The starting design was a 94-residue helical minibinder, modelled against a TH1 domain-containing protein from Adineta ricciae.

Target sequence: MLFSTLAIKLHSRIKMDERAIVLTDKYLYKLDPRKNFHMKKTGISINDITGLSVTSGKEQLIAVHLVSNNDLVFYMHTKLDRVGEFVGLIAKLKRKSSNFTVDVQRYVSAQIDKHNHIINIISGGVDKVEFRKGSNKNISLLLPNSD

Starting binder: EESIERALDALDENIEKIIEENGEGLTIEEFEEEMRELLKEYGFSDEETEKVMKIVEKIKKKVKRIFGDDFTPETARAFLIMLRFNANKYEKKQ

Structure prediction before any mutation:
């Protein structure tokens, strides 16, 4: 096990729930912490990862791009720097791959339910982290004030 | 400050240039030297540059432990992501 963290995962219906993200040298797992982290599902092969998209701020929002075009979107809600560690470990594992890129923008683009969505960060106006549907298939990640 | 964010933006935009001019596999110390030269080239003062390099010193050991000492464009981007996170952390404590 190279890396593990809790994160909030965005699902296809603008739903979110907590998952454990576990990285090995061959697989990426997303596990339900309420089910004893049981491996009822096969991992996603590192070979299927084509890229990572990360926001340029402190928000720790990340998309994992997959060959299936069914991307994984996580918000790492820890106060520790977990996204940079995750990106660095995958970049190291993909060192010799010609089909792997890391993109850093103020937003994240991801394929969700066969459609491209832009996920923007909005600070304030909420007490708890949430994803909301925006206009034109945009999604907003609303963060509580960071003071 | 915003000067650190501008510095990190300039570095992020030029990662491929840094790696191509020196070849892949730069050590973190070699990448630090390239960072200093690029910031000078882009008009950042010595004071502004040293603010960035102080953050580098705080995370450098962790970076080496987690993903090593040989940079590609992608591991360099991971390094800059870590710098951005730690820079924001310091600005709020001042």
């Amino acid at each position: 096990m190279l890396f593990s963290t809790l994160a909030i995962k965005l699902h296809s219906r603008i739903k979110m729930d907590e998952r454990a993200i576990v990285l090995t040298d061959k697989y990426l797992y997303k596990l339900d912490p309420r089910k004893n982290f049981h491996m009822k599902k096969t991992g996603i092969s590192i070979n299927d990862i084509t890229g990572l998209s990360v926001t340029s701020g402190k928000e720790q929002l990340i998309a994992v791009h997959l060959v299936s075009n069914n991307d994984l979107v996580f918000y790492m809600h820890t106060k520790l720097d977990r996204v940079g560690e995750f990106v660095g470990l995958i970049a190291k594992l993909k060192r010799k791959s010609s089909n792997f890129t890391v993109d850093v923008q103020r937003y994240v683009s991801a394929q969700i339910d066969k459609h491209n969505h832009i996920i923007n960060i909005i600070s304030g106006g909420v007490d708890k982290v949430e994803f909301r549907k925006g206009s034109n298939k945009n999604i907003s990640l609303l963060l509580p004030n960071s003071d | 400050e915003e000067s650190i964010e501008r510095a990190l933006d300039a570095l992020d935009e030029n990662i491929e240039k840094i790696i191509e001019e020196n070849g892949e596999g730069l050590t973190i110390e070699e990448f630090e030297e390239e960072m200093r030269e690029l910031l000078k080239e882009y008009g950042f003062s010595d004071e502004e540059t040293e603010k960035v390099m102080k953050i580098v010193e705080k995370i450098k050991k962790k970076v080496k432990r987690i993903f090593g000492d040989d940079f590609t464009p992608e591991t360099a981007r991971a390094f800059l992501i870590m710098l951005r996170f730690n820079a924001n952390k310091y600005e709020k404590k001042q």

The binder's fourth helix made most of the contacts, lying across a target helix (Gly84, Val87, Ala91) and neighbouring strands, and reaching the loop around target Lys58. From the third helix, binder Ile66 and Phe67 leaned on the same target helix.

All structures here were predicted, and the binding outcomes were computed from them rather than measured. Each variant was built on the baseline, the best design up to that point, and its edits were kept only if it did better.

## Variant 1: R77Y+R84E

Binder Arg77 had rested on target Val102, and binder Arg84 on target Ser56. With R77Y+R84E, the complex was predicted to be far more loosely bound. No reliable binding arrangement emerged, so neither edit could be singled out.

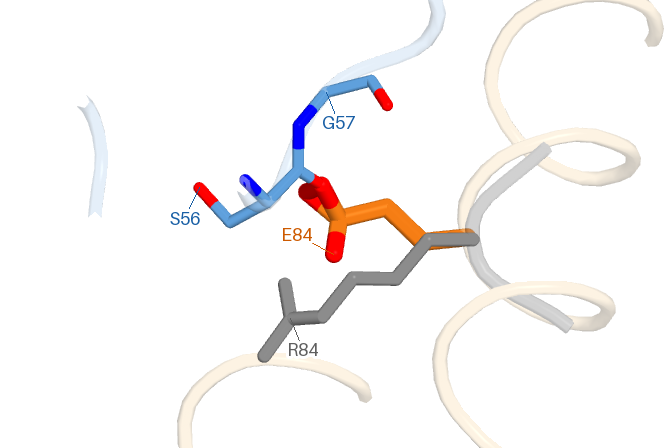
R84E near target Ser56 and Gly57, with the old side chain gray, the new one orange and target residues blue. Here and below, any dashes link polar atoms that lie close in one sampled model; the text counts only contacts that most of the models share.

## Variant 2: D70E+M82S

Binder Asp70, in a loop, had made a backbone hydrogen bond with target Arg95, while binder Met82 lay against target Asp81 and Gly84. After D70E+M82S, the binder was expected to bind much more loosely. Its placement became uncertain; losing the methionine's bulk may have contributed.

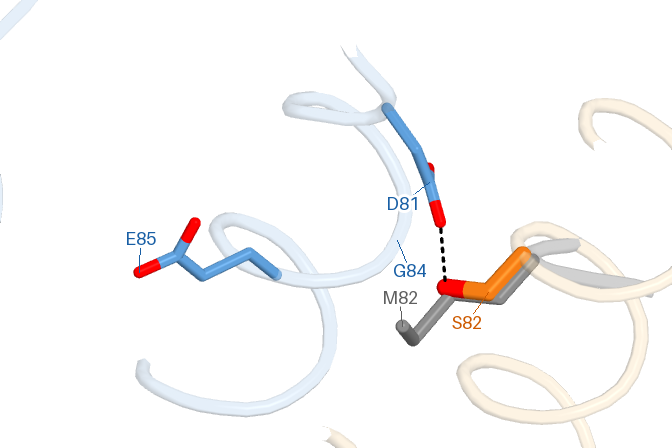
M82S with target Asp81, Gly84 and Glu85.

## Variant 3: T75E+M82S

The same serine edit was paired with one at binder Thr75, which had touched target Ala91. With T75E+M82S built in, the target was predicted to find the binder a looser partner. Glu75 formed a salt bridge with target Arg95, and Ser82 hydrogen-bonded to target Asp81. These polar gains apparently did not repay the lost methionine packing.

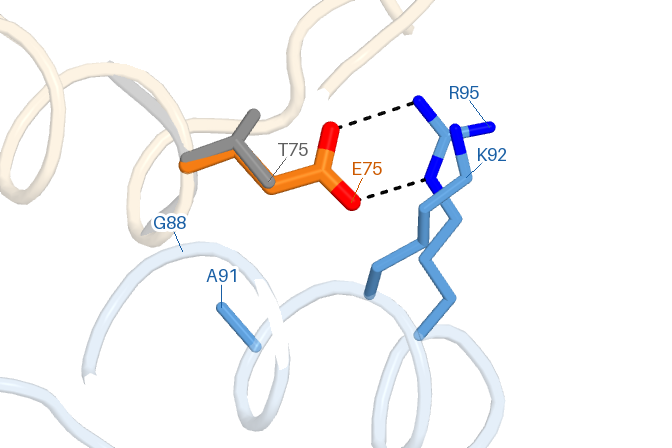
T75E with target Gly88, Ala91, Lys92 and Arg95.

## Variant 4: D70Y+E74Q

Binder Asp70 had contacted target Arg95, and binder Glu74 had lain along target Phe100, Thr101 and Val102. With D70Y+E74Q installed, the design was computed to be a far inferior binder. It could not be placed with confidence. Both edits removed a negative charge, but the cause remained unresolved.

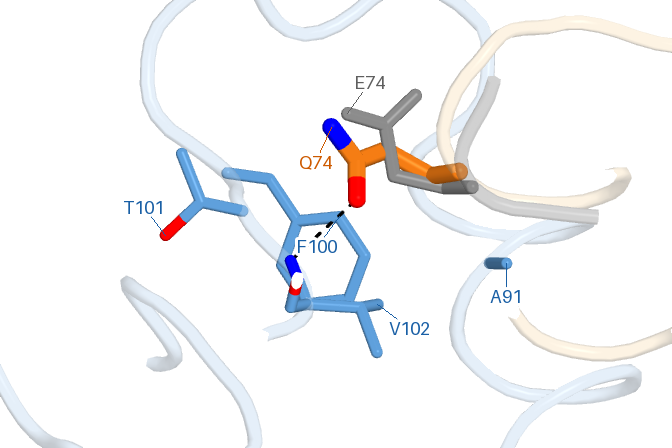
E74Q with target Ala91, Phe100, Thr101 and Val102.

## Variant 5: I81V+F85K

On the binder's fourth helix, Ile81 had touched target Val54, Gly84, Val87 and Val104, and Phe85 had covered target Lys58, Gln60, Leu80 and Asp81. I81V+F85K yielded a binder predicted to grip the target more firmly, and it became the baseline.

The binder shifted, and Lys85 hydrogen-bonded to the backbone of target Thr55, Gly57 and Glu59, and to the Thr55 side chain. A loop's backbone oxygens can cradle a lysine's ammonium group, which plausibly helped, although the two edits were not separated. The smaller Val81 still touched target Val54 and Val87. Binder Glu1 gained a salt bridge with target Lys58, while the binder loop let go of target Arg95.

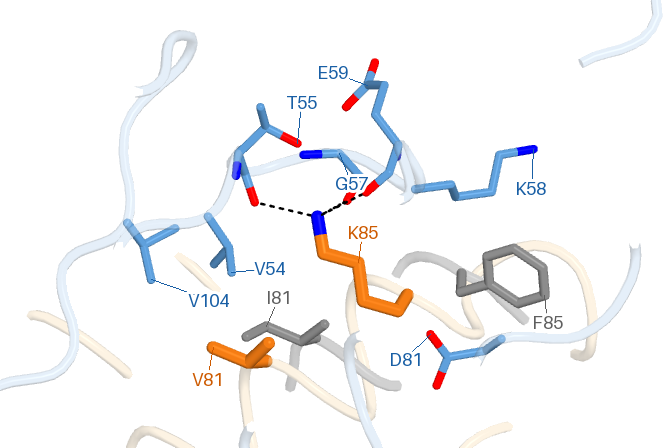
I81V+F85K with target Val54, Thr55, Gly57, Lys58, Glu59, Asp81 and Val104.

## Variant 6: E5Q+I66V

Binder Glu5, on the first helix, had paired with target Arg106, and binder Ile66 had sat against target Glu85, Gly88 and Leu89. With E5Q+I66V, the modelled complex seemed more loosely bound. Gln5 only grazed target Ser56, Val66 no longer reached target Glu85, and binder Lys62 lost its salt bridge to that glutamate. Either edit could have been responsible.

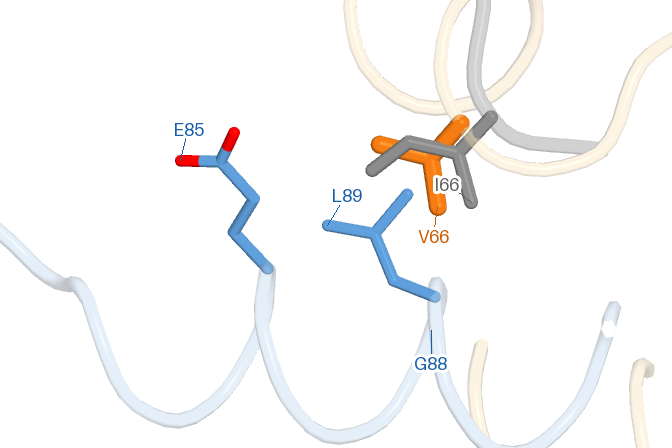
I66V with target Glu85, Gly88 and Leu89.

## Variant 7: I66S

Here binder Ile66, resting on the target helix, was changed alone. After I66S, the binder was expected to bind far more loosely. Serine merely brushed target Glu85, Leu89 and Lys92, and binder Val81 came away from target Val87. The site seemed to need a nonpolar side chain large enough to fill the gap between the helices.

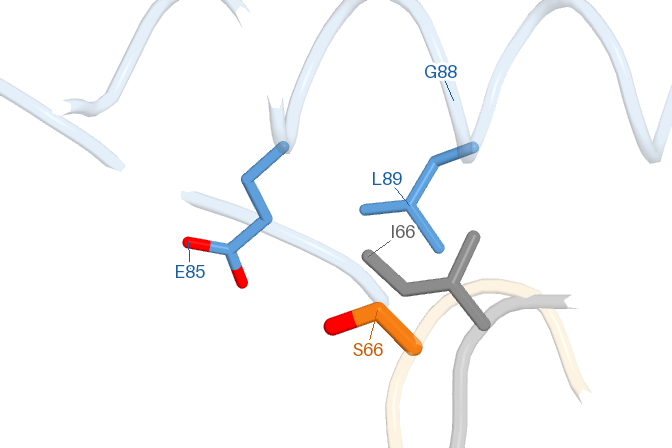
I66S with target Glu85, Gly88 and Leu89.

## Variant 8: K62H+N88D

Binder Lys62 had formed a salt bridge with target Glu85, and binder Asn88 had touched target Lys58. K62H+N88D gave the target what was predicted to be a looser partner. His62 kept the contact but not the bridge. Asp88 paired with target Lys58 as binder Glu1 lost that pairing, so the new bridge may only have replaced an old one.

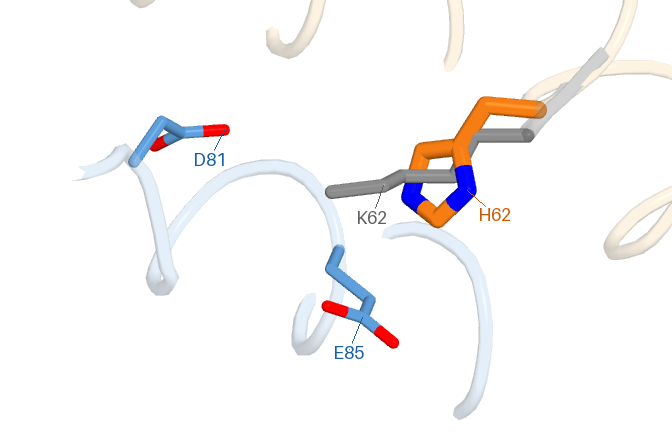
K62H with target Asp81 and Glu85.

## Variant 9: K85L

Binder Lys85 had been donating hydrogen bonds to target Thr55, Gly57 and Glu59. With K85L installed, the design was computed to be a far inferior binder, with no dependable placement on the target. Leucine's side chain cannot make those bonds, which suggested that the lysine's charged tip was an anchor.

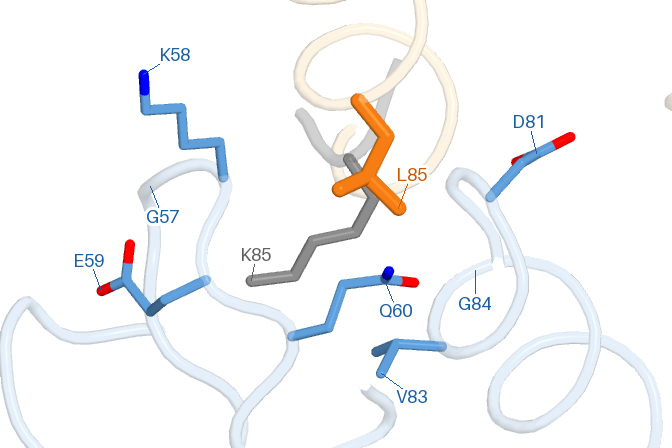
K85L with target Gly57, Lys58, Glu59, Gln60, Asp81, Val83 and Gly84.

## Variant 10: K54E+V81I

Binder Lys54, on the third helix, had no lasting target contact, while binder Val81 touched target Val54 and Val87. K54E+V81I yielded a binder predicted to grip less firmly than the baseline. Glu54 stayed out of the interface. Ile81 additionally reached target Val104, but binder Thr75 left target Ala91 and binder Glu1 lost its salt bridge. The extra methyl may have disturbed the helix's seating, though the charge reversal could not be excluded.

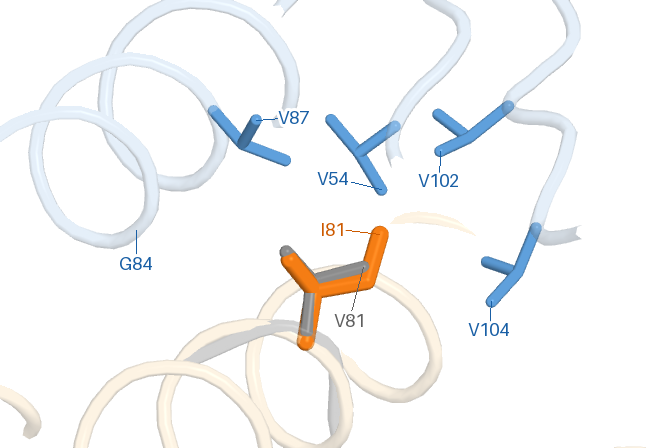
V81I with target Val54, Gly84, Val87, Val102 and Val104.

## Variant 11: T75E

Binder Thr75, against target Ala91, was now edited alone. With T75E, the modelled complex seemed more tightly bound, and the edit joined I81V+F85K in the baseline. Glu75 kept that contact and formed a salt bridge with target Arg95, which binder Thr72 also touched again. Glutamate apparently had both the reach and the charge for this arginine, so the setback in variant 3 probably came from M82S.

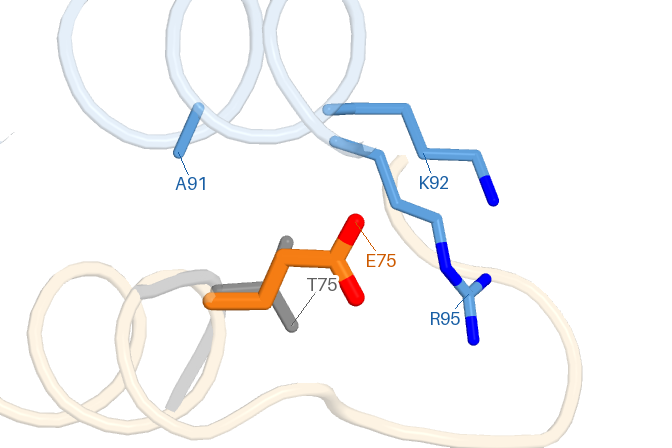
T75E with target Ala91, Lys92 and Arg95.

## Variant 12: M82S

Binder Met82 had lain over target Gly84. After M82S, the binder was expected to bind much more loosely. Serine still touched the glycine, but binder Lys85 lost its packing against target Val54 and Gly84. Glycine leaves a hollow on a helix surface, and methionine probably filled it in a way serine could not.

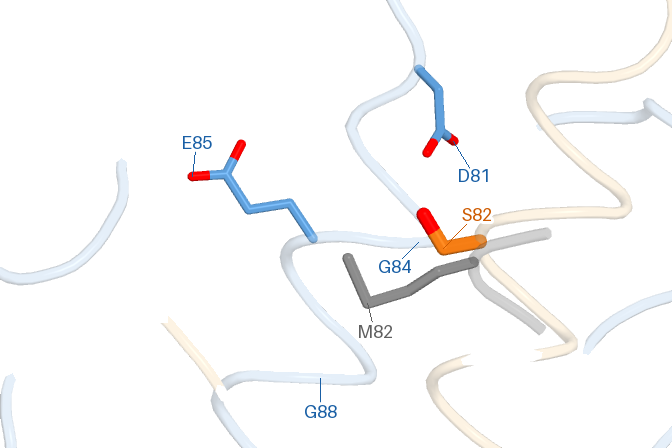
M82S with target Asp81, Gly84, Glu85 and Gly88.

## Variant 13: F67L+N88H

Binder Phe67 had rested on target Gly88 and Lys92, and binder Asn88 on target Lys58. With F67L+N88H built in, the target was predicted to find an essentially unchanged partner, and the baseline stood. Leu67 still covered target Gly88 and made a backbone hydrogen bond with target Lys92, while His88 stayed against target Lys58. That apparently sufficed, even though binder Lys62 lost its salt bridge.

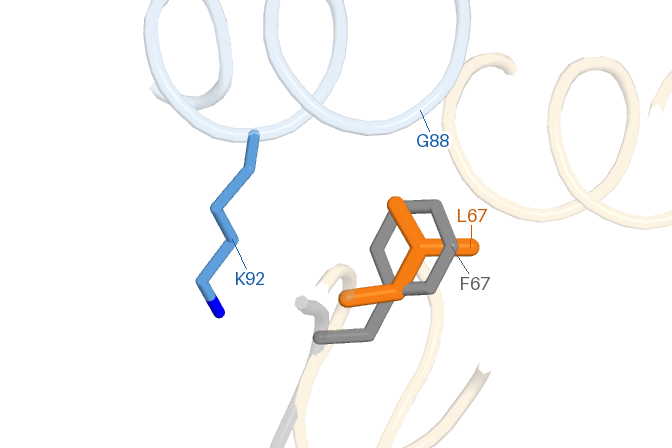
F67L with target Gly88 and Lys92.

## Variant 14: E75N

Binder Glu75 had touched target Ala91 and paired with target Arg95. With E75N installed, the design was computed to be a far inferior binder. The shorter, neutral asparagine hardly reached either residue, binder Thr72 left the arginine, and binder Glu74 lost its hydrogen bond to the backbone of target Val102. The salt bridge seemed to hold down this whole end of the helix.

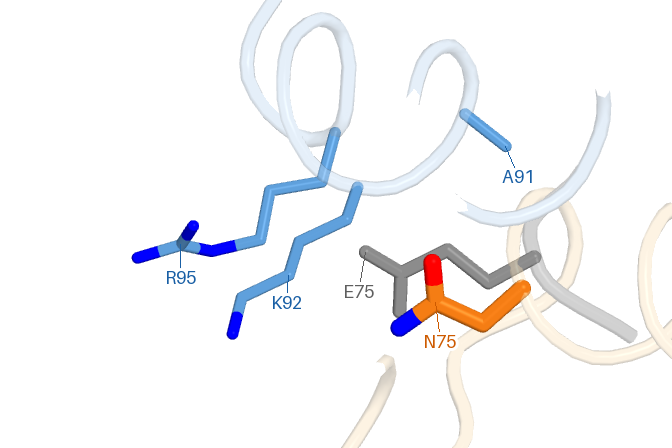
E75N with target Ala91, Lys92 and Arg95.

## Variant 15: E41K

Binder Glu41, on the second helix, had made no persistent contact with the target. E41K yielded a binder predicted to grip about as firmly as the baseline, and it was not kept. Lys41 also stayed clear of the target, which presumably explained the indifference to charge.

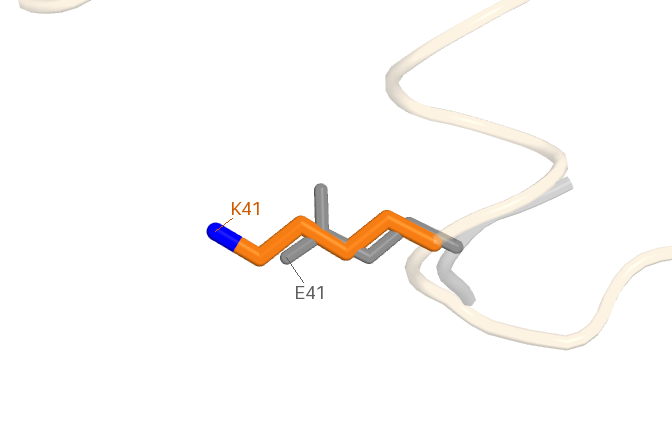
E41K, with no target residue near enough to draw.

## Variant 16: K62Y+I66Y

Binder Lys62 had paired with target Glu85, and binder Ile66 had nestled against target Gly88 and Leu89. With K62Y+I66Y, the modelled complex seemed far more loosely bound. Tyr62 made no lasting contact, while Tyr66 hydrogen-bonded to target Glu85 but left target Gly88. Since variant 13 had tolerated losing the Lys62 bridge, a poorly fitting ring at binder position 66 was a plausible, though unproven, cause.

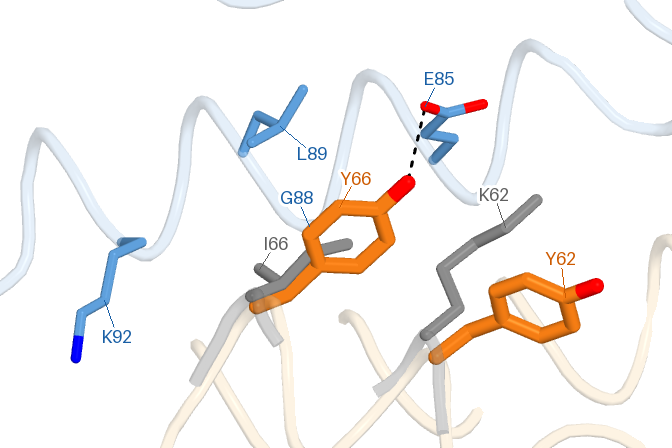
K62Y+I66Y with target Glu85, Gly88, Leu89 and Lys92.

## Variant 17: M82Q+K85Y

Binder Met82 had covered target Gly84, and binder Lys85 had reached into the target loop. After M82Q+K85Y, the binder was expected to bind far more loosely. No trustworthy arrangement remained to inspect, but the result agreed with the earlier losses on replacing either residue.

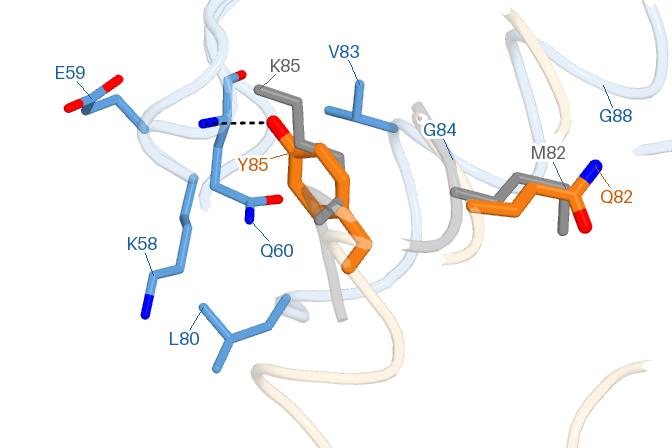
M82Q+K85Y with target Lys58, Glu59, Gln60, Leu80, Val83, Gly84 and Gly88.

## What the target wants

The best design was variant 11, carrying T75E+I81V+F85K, and it was predicted to bind far better than the start.

Final binder: EESIERALDALDENIEKIIEENGEGLTIEEFEEEMRELLKEYGFSDEETEKVMKIVEKIKKKVKRIFGDDFTPEEARAFLVMLRKNANKYEKKQ

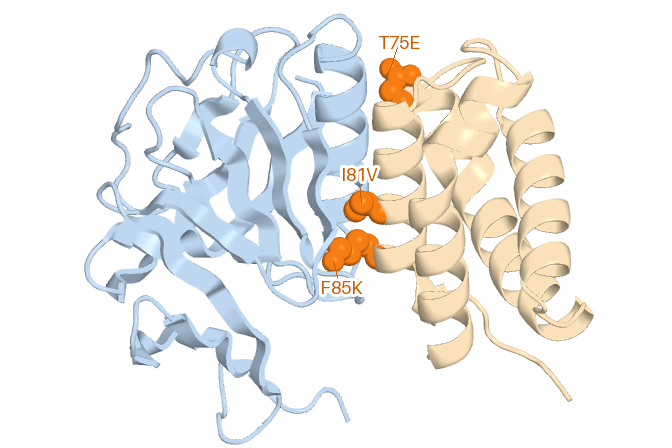
The final complex, with the target pale blue, the binder pale orange and the side chains changed by T75E+I81V+F85K as orange spheres.

The predictions favored a fourth helix with a nonpolar middle held between two charged anchors. One was lysine at binder position 85, bonding to the backbone of target Thr55, Gly57 and Glu59; the other was glutamate at binder position 75, paired with target Arg95. Between them, the favored binder residues were Met82 over target Gly84 and, less certainly, a compact Val81 against target Val54 and Val87. Alongside, binder position 66 did best with isoleucine against target Gly88 and Leu89.

On the binder, the predictions argued against serine at 66 or 82, asparagine at 75 and leucine at 85, and, from paired edits only, against aromatic rings at 66 or 85. F67L+N88H and the remote E41K were tolerated. A new hydrogen bond or salt bridge was not enough in itself to improve predicted binding, particularly when it came at the expense of the packing supplied by binder Ile66 or Met82.